Interviewer: The target is the CcgAII protein from Enterobacterales: MCEYHDYEIINKYRNIFSELSKTEQSRCGCVYEMYQRNLSTAIDGYLSELTQEDKRKVIQLARAEFDYISPEEITEAIRQNQEDGYCSHGLDPNCCPLGCGDI

The starting nanobody, numbered sequentially along its chain, is: QVQLVESGGGLVQAGGSLRLSCAASGITFPLHQMGWYRQAPGKERELVAGIGRAGTTKYYADSVKGRFTISRDNAKNTVYLQMNSLKPEDTAVYYCAAKRKILRPFDYWGQGTQVTVSS

Predicted complex (target, then binder):
Amino acid sequence: MCEYHDYEIINKYRNIFSELSKTEQSRCGCVYEMYQRNLSTAIDGYLSELTQEDKRKVIQLARAEFDYISPEEITEAIRQNQEDGYCSHGLDPNCCPLGCGDI
Amino acid sequence: QVQLVESGGGLVQAGGSLRLSCAASGITFPLHQMGWYRQAPGKERELVAGIGRAGTTKYYADSVKGRFTISRDNAKNTVYLQMNSLKPEDTAVYYCAAKRKILRPFDYWGQGTQVTVSS
């Protein structure tokens, strides 16, 4: 089940993540960074259902084709943004179109 | 030396099409997310479309969805915006932008190209 299973798993999740990308695009409005964050969070939901071997392969797909960022990377980016005076979306809090004073 | 150079703007009648290009130099282009912004007179600059590093994830503002298509060619260090079914409200200066750091503002900006859509 090696290369054939890998092909099936990768194609399955490529299709799933492509549909997620369309869904999150329709929900985000005007901020690309929120789209990327929301898409990555939606992807995390599918990673939890996988074996560790399949999860590793699907993470590689997500990083390569969907700009996936892990929860740990998001947390670190938010921390760095706060140190540098940006909101959690990477914008000036006074100019964030989402009304960010918080994240 | 980082440069983002837009081209392809101009005057077009409503219903027409334009294709914008943005040639990048001085960055490791395949490692950057790219975007197109626009700013109409008296309005704030707004994101029009964004595209991930591999070119598979794309984001569009609701006002252009179905009419505009963003794409990129990493071998040519170029990002494109195909604009179809243009409307007078699409009139603006269009800016190319690039960023590498996640959840951060776009770092690099082009000088902009004027798009004018007449009735």
């Amino acid at each position: 089940m090696c290369e054939y299973h890998d092909y099936e798993i990768i194609n399955k999740y490529r299709n799933i993540f492509s549909e997620l990308s369309k869904t999150e695009q329709s929900r985000c409005g005007c901020v690309y960074e929120m789209y990327q964050r929301n898409l990555s969070t939606a992807i995390d939901g599918y990673l939890s259902e996988l074996t560790q071997e399949d999860k590793r392969k699907v993470i590689q797909l997500a990083r390569a084709e969907f700009d996936y960022i892990s929860p740990e990377e998001i947390t670190e980016a938010i921390r760095q943004n706060q140190e540098d005076g940006y909101c959690s979306h990477g914008l000036d809090p006074n100019c964030c179109p989402l009304g960010c004073g918080d994240i | 030396q980082v440069q983002l150079v837009e081209s392809g703007g101009g005057l077009v009648q409503a219903g027409g099409s334009l294709r914008l290009s943005c040639a990048a130099s001085g960055i490791t282009f395949p490692l950057h997310q790219m975007g197109w912004y626009r700013q109409a007179p008296g309005k704030e600059r707004e994101l029009v479309a964004g595209i991930g590093r591999a070119g598979t994830t794309k984001y569009y503002a609701d006002s252009v969805k179905g009419r505009f298509t963003i794409s990129r060619d990493n071998a040519k260090n170029t990002v494109y915006l195909q604009m179809n079914s243009l409307k007078p409200e699409d009139t603006a200066v269009y800016y190319c932008a690039a960023k590498r750091k996640i959840l951060r503002p776009f770092d690099y900006w082009g000088q902009g190209t004027q798009v004018t859509v007449s009735s």

All structures and binding changes here are computed predictions, not measurements.

If the nanobody gets T56I, does binding to the target suffer?

Designer: No, predicted binding improves greatly. In CDR2, threonine hydrogen-bonds to the backbone of target E65, whereas isoleucine packs against E65 and F66. A nonpolar side chain probably suits the surface beside that aromatic ring. Among other shifts, binder F106 meets target Y32, and binder K99 loses its salt bridge to target E33. This mutant becomes the working design.

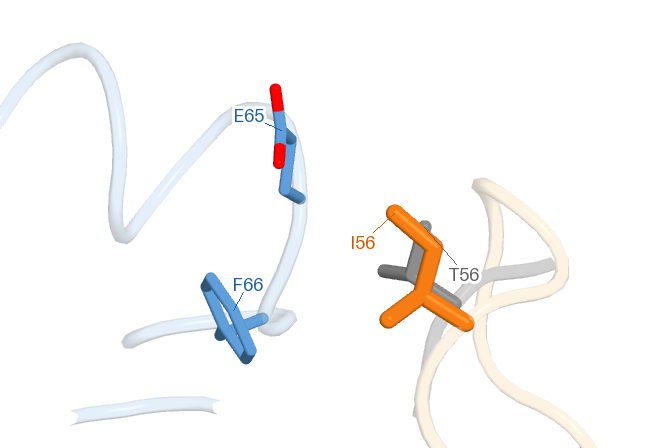
T56I beside target E65 and F66, with the old side chain gray, the new one orange and target residues blue. Here and below, any dashes link polar atoms that lie close in one sampled model; the text counts only contacts that most of the models share.

Interviewer: Does L103H, in CDR3, disrupt the association?

Designer: Yes, the modelled association is severely disrupted. Leucine rests on a hydrophobic patch of target I69, I74 and A77, while its backbone hydrogen-bonds to target N81. The mutant has no reliable pose, but a polar ring is plausibly a poor match for that patch. Leucine stays.

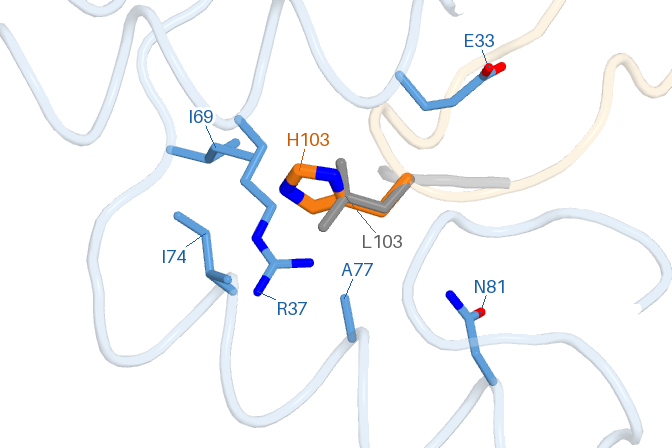
L103H overlaid on the earlier pose, near target I69, I74, A77 and N81.

Interviewer: Are Y59K and R104F together tolerated without loss of affinity?

Designer: No, predicted affinity drops steeply. In CDR2, Y59 lies against target Q25, Y32 and Y35 and hydrogen-bonds to the backbone of G29 and C30. In CDR3, R104 forms a salt bridge with target D84. The pair removes an aromatic ring at one site and a charge at the other. The resulting complex is uncertain, and neither mutation can be blamed alone. Both are dropped.

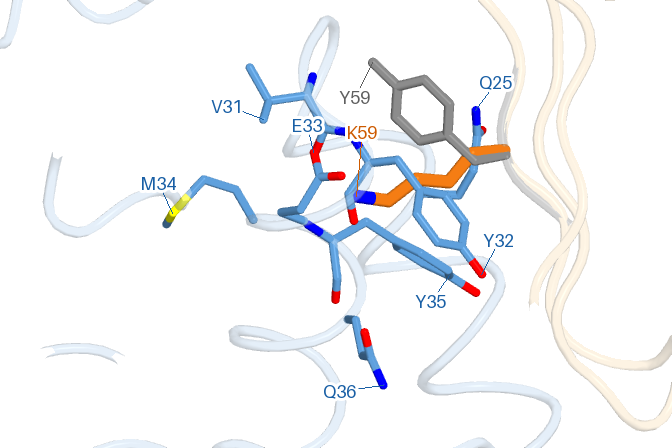
Y59K overlaid on the earlier pose, near target Q25, Y32 and Y35.

Interviewer: Would binding suffer with A54S?

Designer: Yes, it is predicted to suffer badly. This CDR2 alanine only grazes target A64, E65 and D67, and serine adds a hydrogen bond to the A64 backbone. Elsewhere, binder K99 regains its salt bridge, while binder Q33, R53 and P105 give up contacts with target Y32, D67 and G90, respectively. These mixed changes don't clearly explain so large a loss. Alanine stays.

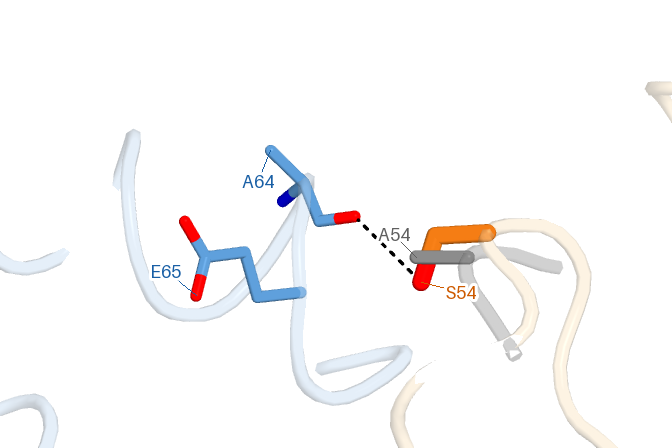
A54S beside target A64 and E65.

Interviewer: Does combining K58H with L103P disrupt the association?

Designer: Yes, computed binding is far weaker, and the nanobody can't be placed with confidence. K58, in CDR2, merely brushes target Q25 and Y35, whereas L103 covers the hydrophobic patch. Proline would reach less far and constrain the backbone, which makes it the likelier cause, though the pair doesn't establish that. Neither is kept.

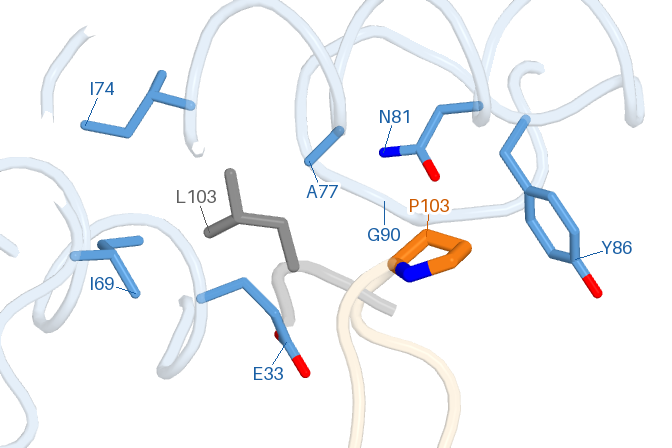
L103P overlaid on the earlier pose, near target I69, I74, A77 and N81.

Interviewer: Is T57P tolerated?

Designer: No, much of the predicted affinity is lost. T57 sits against target F66, next to binder I56. No dependable pose emerges, so I can only infer that proline, with its restricted backbone and missing amide hydrogen, distorts this stretch of CDR2. Threonine stays.

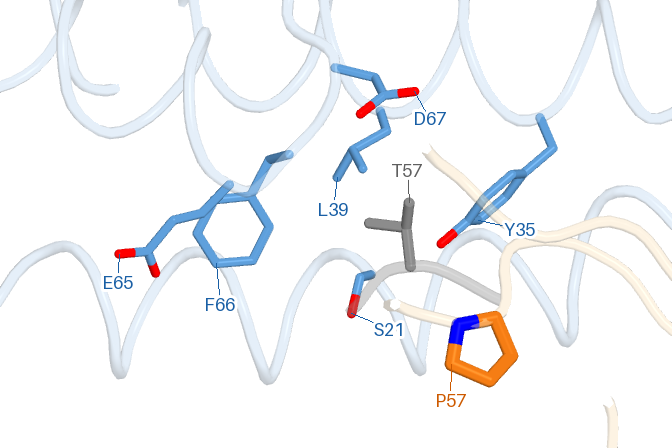
T57P overlaid on the earlier pose, near target Y35, E65, F66 and D67.

Interviewer: If R104K is made, does binding suffer?

Designer: No, it is expected to hold steady. Lysine keeps the salt bridge to target D84 and the hydrogen bond to N81, though it loses arginine's packing against D84 and Y86. That suggests a long, positively charged side chain is enough here. With no clear gain, the working design keeps arginine.

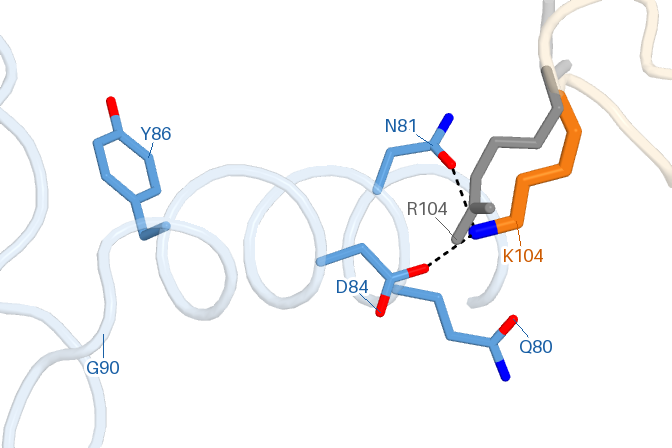
R104K beside target N81, D84 and Y86.

Interviewer: Does I102P disrupt the association?

Designer: No, the predicted association is strengthened. Isoleucine touches target I69 and A77, and proline keeps only I69. Elsewhere in CDR3, however, K99 gains a salt bridge to target E33 and a hydrogen bond to Q36, and binder R104 reaches target Q80. Binder Q33 loses some contacts. Proline may hold the loop in a shape that serves its neighbours. I102P joins T56I in the working design.

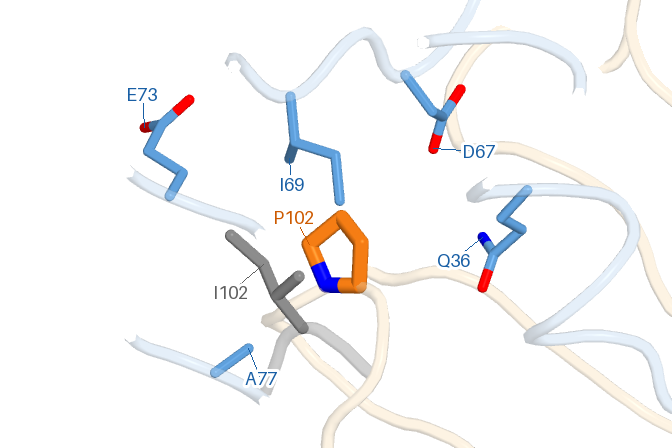
I102P beside target Q36, I69 and A77.

Interviewer: Are Q33I and I51T tolerated together?

Designer: Yes, and modelled affinity even improves. In CDR1, isoleucine gives up glutamine's hydrogen bond to target Q36, keeps contact with D67 and adds packing against the ring of Y32. Binder position 51, in CDR2, hydrogen-bonds to target Y32 through its own backbone before and after. The added packing could explain the gain, but the mutations' effects aren't separated. Both are carried forward.

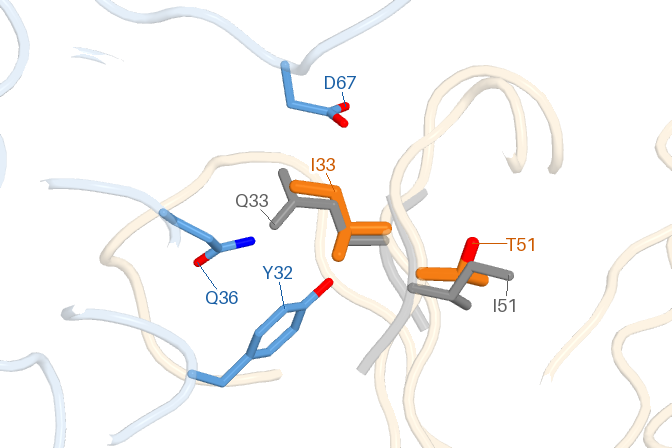
Q33I and I51T beside target Y32, Q36 and D67.

Interviewer: Would T51F make binding suffer?

Designer: Yes, predicted binding falls sharply, leaving no trustworthy pose. Threonine's bond to target Y32 comes from the backbone, which phenylalanine could in principle also supply. The bulky ring may instead crowd its surroundings and displace that backbone. Threonine stays.

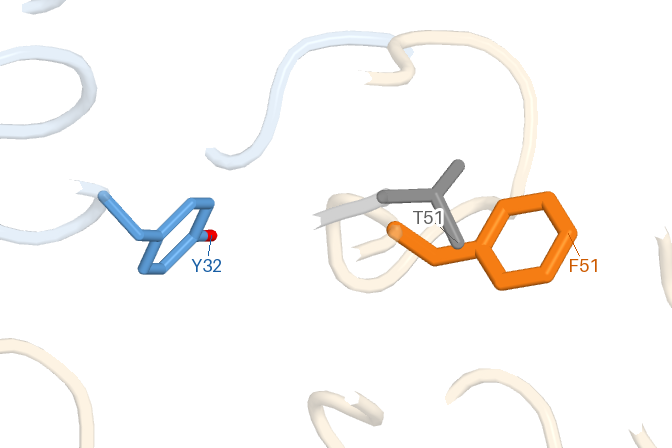
T51F beside target Y32.

Interviewer: Does L103G disrupt the association?

Designer: Yes, the predicted disruption is large. In the working design, leucine now contacts target E33 and R37 as well as I69, I74 and A77, with backbone hydrogen bonds to Q36 and N81. The mutant's placement is unresolved, but glycine presumably leaves the patch uncovered and loosens the loop. Leucine is retained.

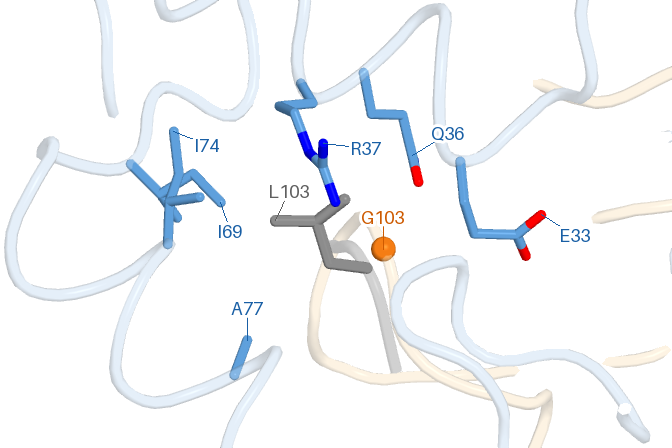
L103G overlaid on the earlier pose, near target E33, R37, I69, I74 and A77.

Interviewer: Is I33L tolerated without loss of affinity?

Designer: Yes, computed affinity is about unchanged. Leucine still reaches target D67 but no longer packs against Y32. Binder L103 also loses its backbone bond to target Q36, and framework E44 its contact with target C95, apparently at little cost. A nonpolar side chain of the same size seems to serve about as well. The working design keeps isoleucine.

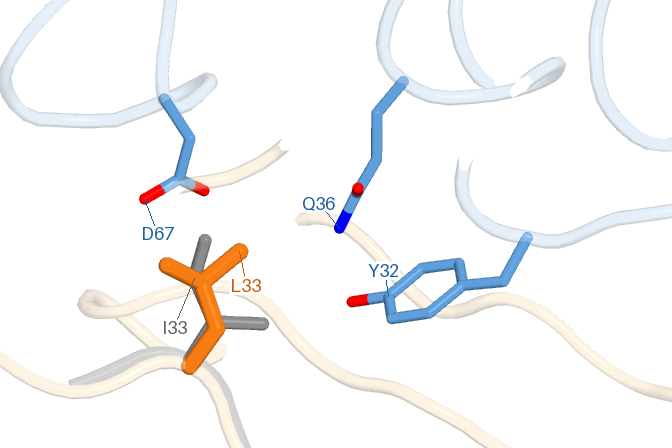
I33L beside target Y32, Q36 and D67.

Interviewer: If L103N and F106I are made together, does binding suffer?

Designer: Yes, it suffers heavily in the prediction, and no convincing complex emerges. Asparagine puts a polar amide where leucine meets the hydrophobic patch, and isoleucine removes the CDR3 aromatic ring that leans on target Y32. Either change or both could be responsible, and neither is kept.

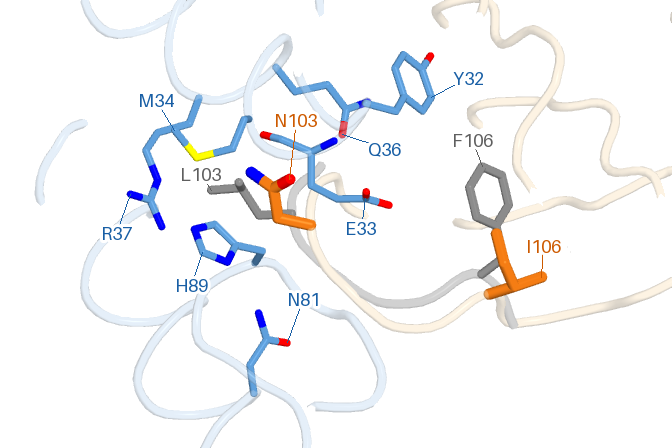
L103N and F106I overlaid on the earlier pose, near target Y32, E33, R37 and N81.

Interviewer: Does R53L disrupt the association?

Designer: Yes, the modelled association weakens. This CDR2 arginine holds target D67 through a backbone hydrogen bond and a salt bridge, and leucine preserves only the backbone bond. Binder T57, Y59 and P105 pick up contacts, but these apparently don't make up for the lost charge pairing. Arginine stays.

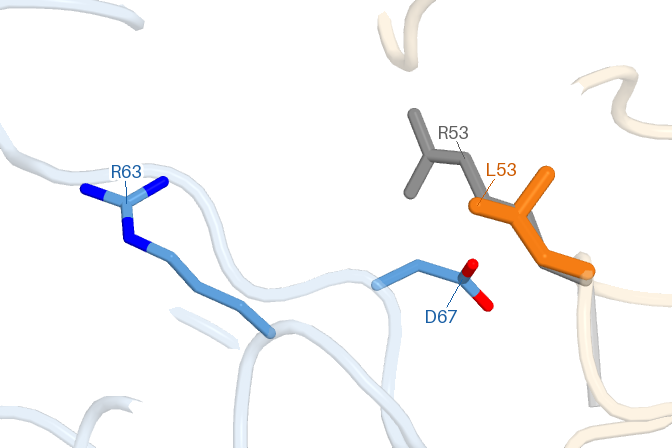
R53L beside target R63 and D67.

Interviewer: Can the nanobody take I33V without losing affinity?

Designer: No, predicted affinity declines. Valine keeps the contact with target Y32 but loses D67, the reverse of leucine. The backbone bond from binder L103 to target Q36 also goes, but that happens with I33L too, without a penalty. The likelier explanation is that valine is too short to reach target D67. Isoleucine is retained.

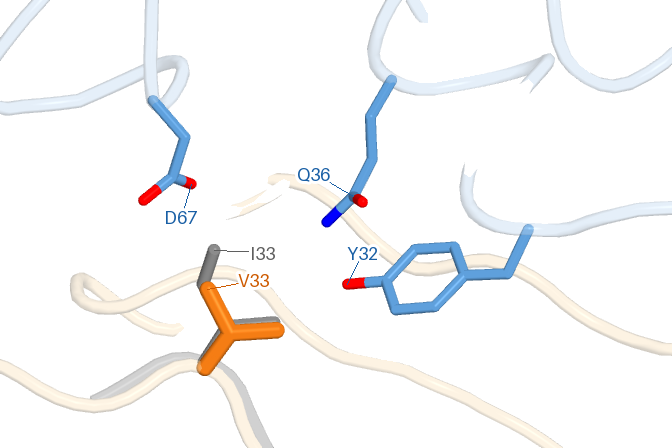
I33V beside target Y32, Q36 and D67.

Interviewer: Would binding suffer with T51V?

Designer: No, it is predicted to stay about level. Valine has nearly threonine's shape and keeps the backbone bond to target Y32, while binder T57 gains a hydrogen bond to target D67. The hydroxyl at position 51 therefore seems dispensable. The working design is unchanged.

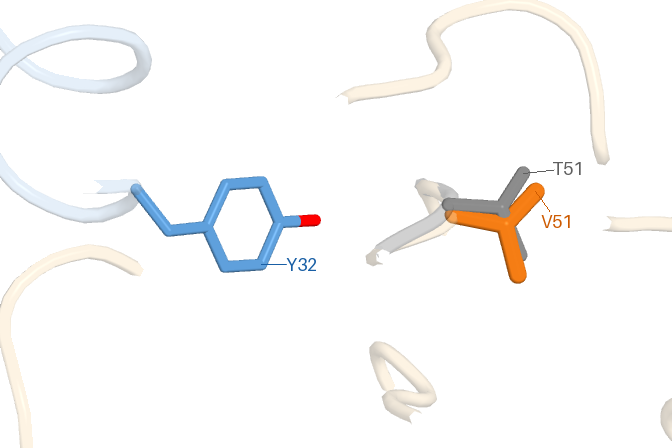
T51V beside target Y32.

Interviewer: Do T51Y and F106L together disrupt the association?

Designer: Yes, the computed association is much weaker, and the binding geometry is uncertain. Both original residues engage target Y32, T51 through its backbone and F106 through packing. Tyrosine may crowd position 51 as phenylalanine seems to, and leucine may replace the F106 ring poorly, but their shares can't be separated. Both are dropped.

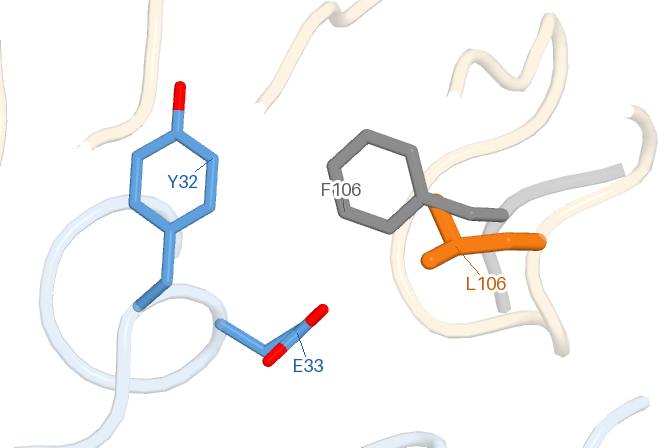
F106L overlaid on the earlier pose, near target Y32 and E33.

Interviewer: Which design comes out best overall?

Designer: The one carrying Q33I, I51T, T56I and I102P. It is predicted to bind far better than the starting nanobody, with a confidently modelled interface.

Its sequence is: QVQLVESGGGLVQAGGSLRLSCAASGITFPLHIMGWYRQAPGKERELVAGTGRAGITKYYADSVKGRFTISRDNAKNTVYLQMNSLKPEDTAVYYCAAKRKPLRPFDYWGQGTQVTVSS

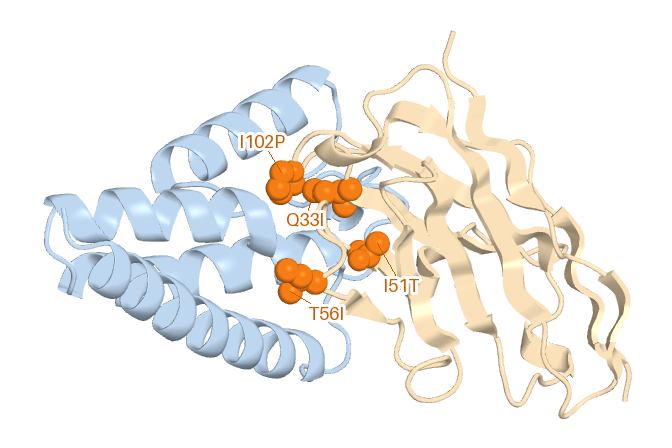
The whole final complex, with the target pale blue, the binder pale orange and the side chains that differ from the start as orange spheres.

Interviewer: What does this target want from a binder?

Designer: The predictions favor nonpolar packing supported by positive charges facing the target's acidic residues. Isoleucine at binder position 56, against target E65 and F66, gives the clearest gain. Leucine is preferred at binder 103, over target I69, I74 and A77, with proline beside it at 102. Binder 33 does well with isoleucine or leucine, long enough to reach target D67.

For charge, they favor binder R53 opposite target D67, and arginine or lysine at binder 104 opposite target D84. Binder K99 also pairs with target E33. Target Y32 is a hub, met by binder I33, L47, Y59, F106 and the backbone of position 51, where compact threonine or valine suits. The rings of Y59 and F106 look worth keeping, though they change only in paired mutants.

The predictions argue against histidine or glycine at binder 103, an aromatic ring at 51, proline at 57, serine at 54, valine at 33 and trading the charge at 53 for leucine.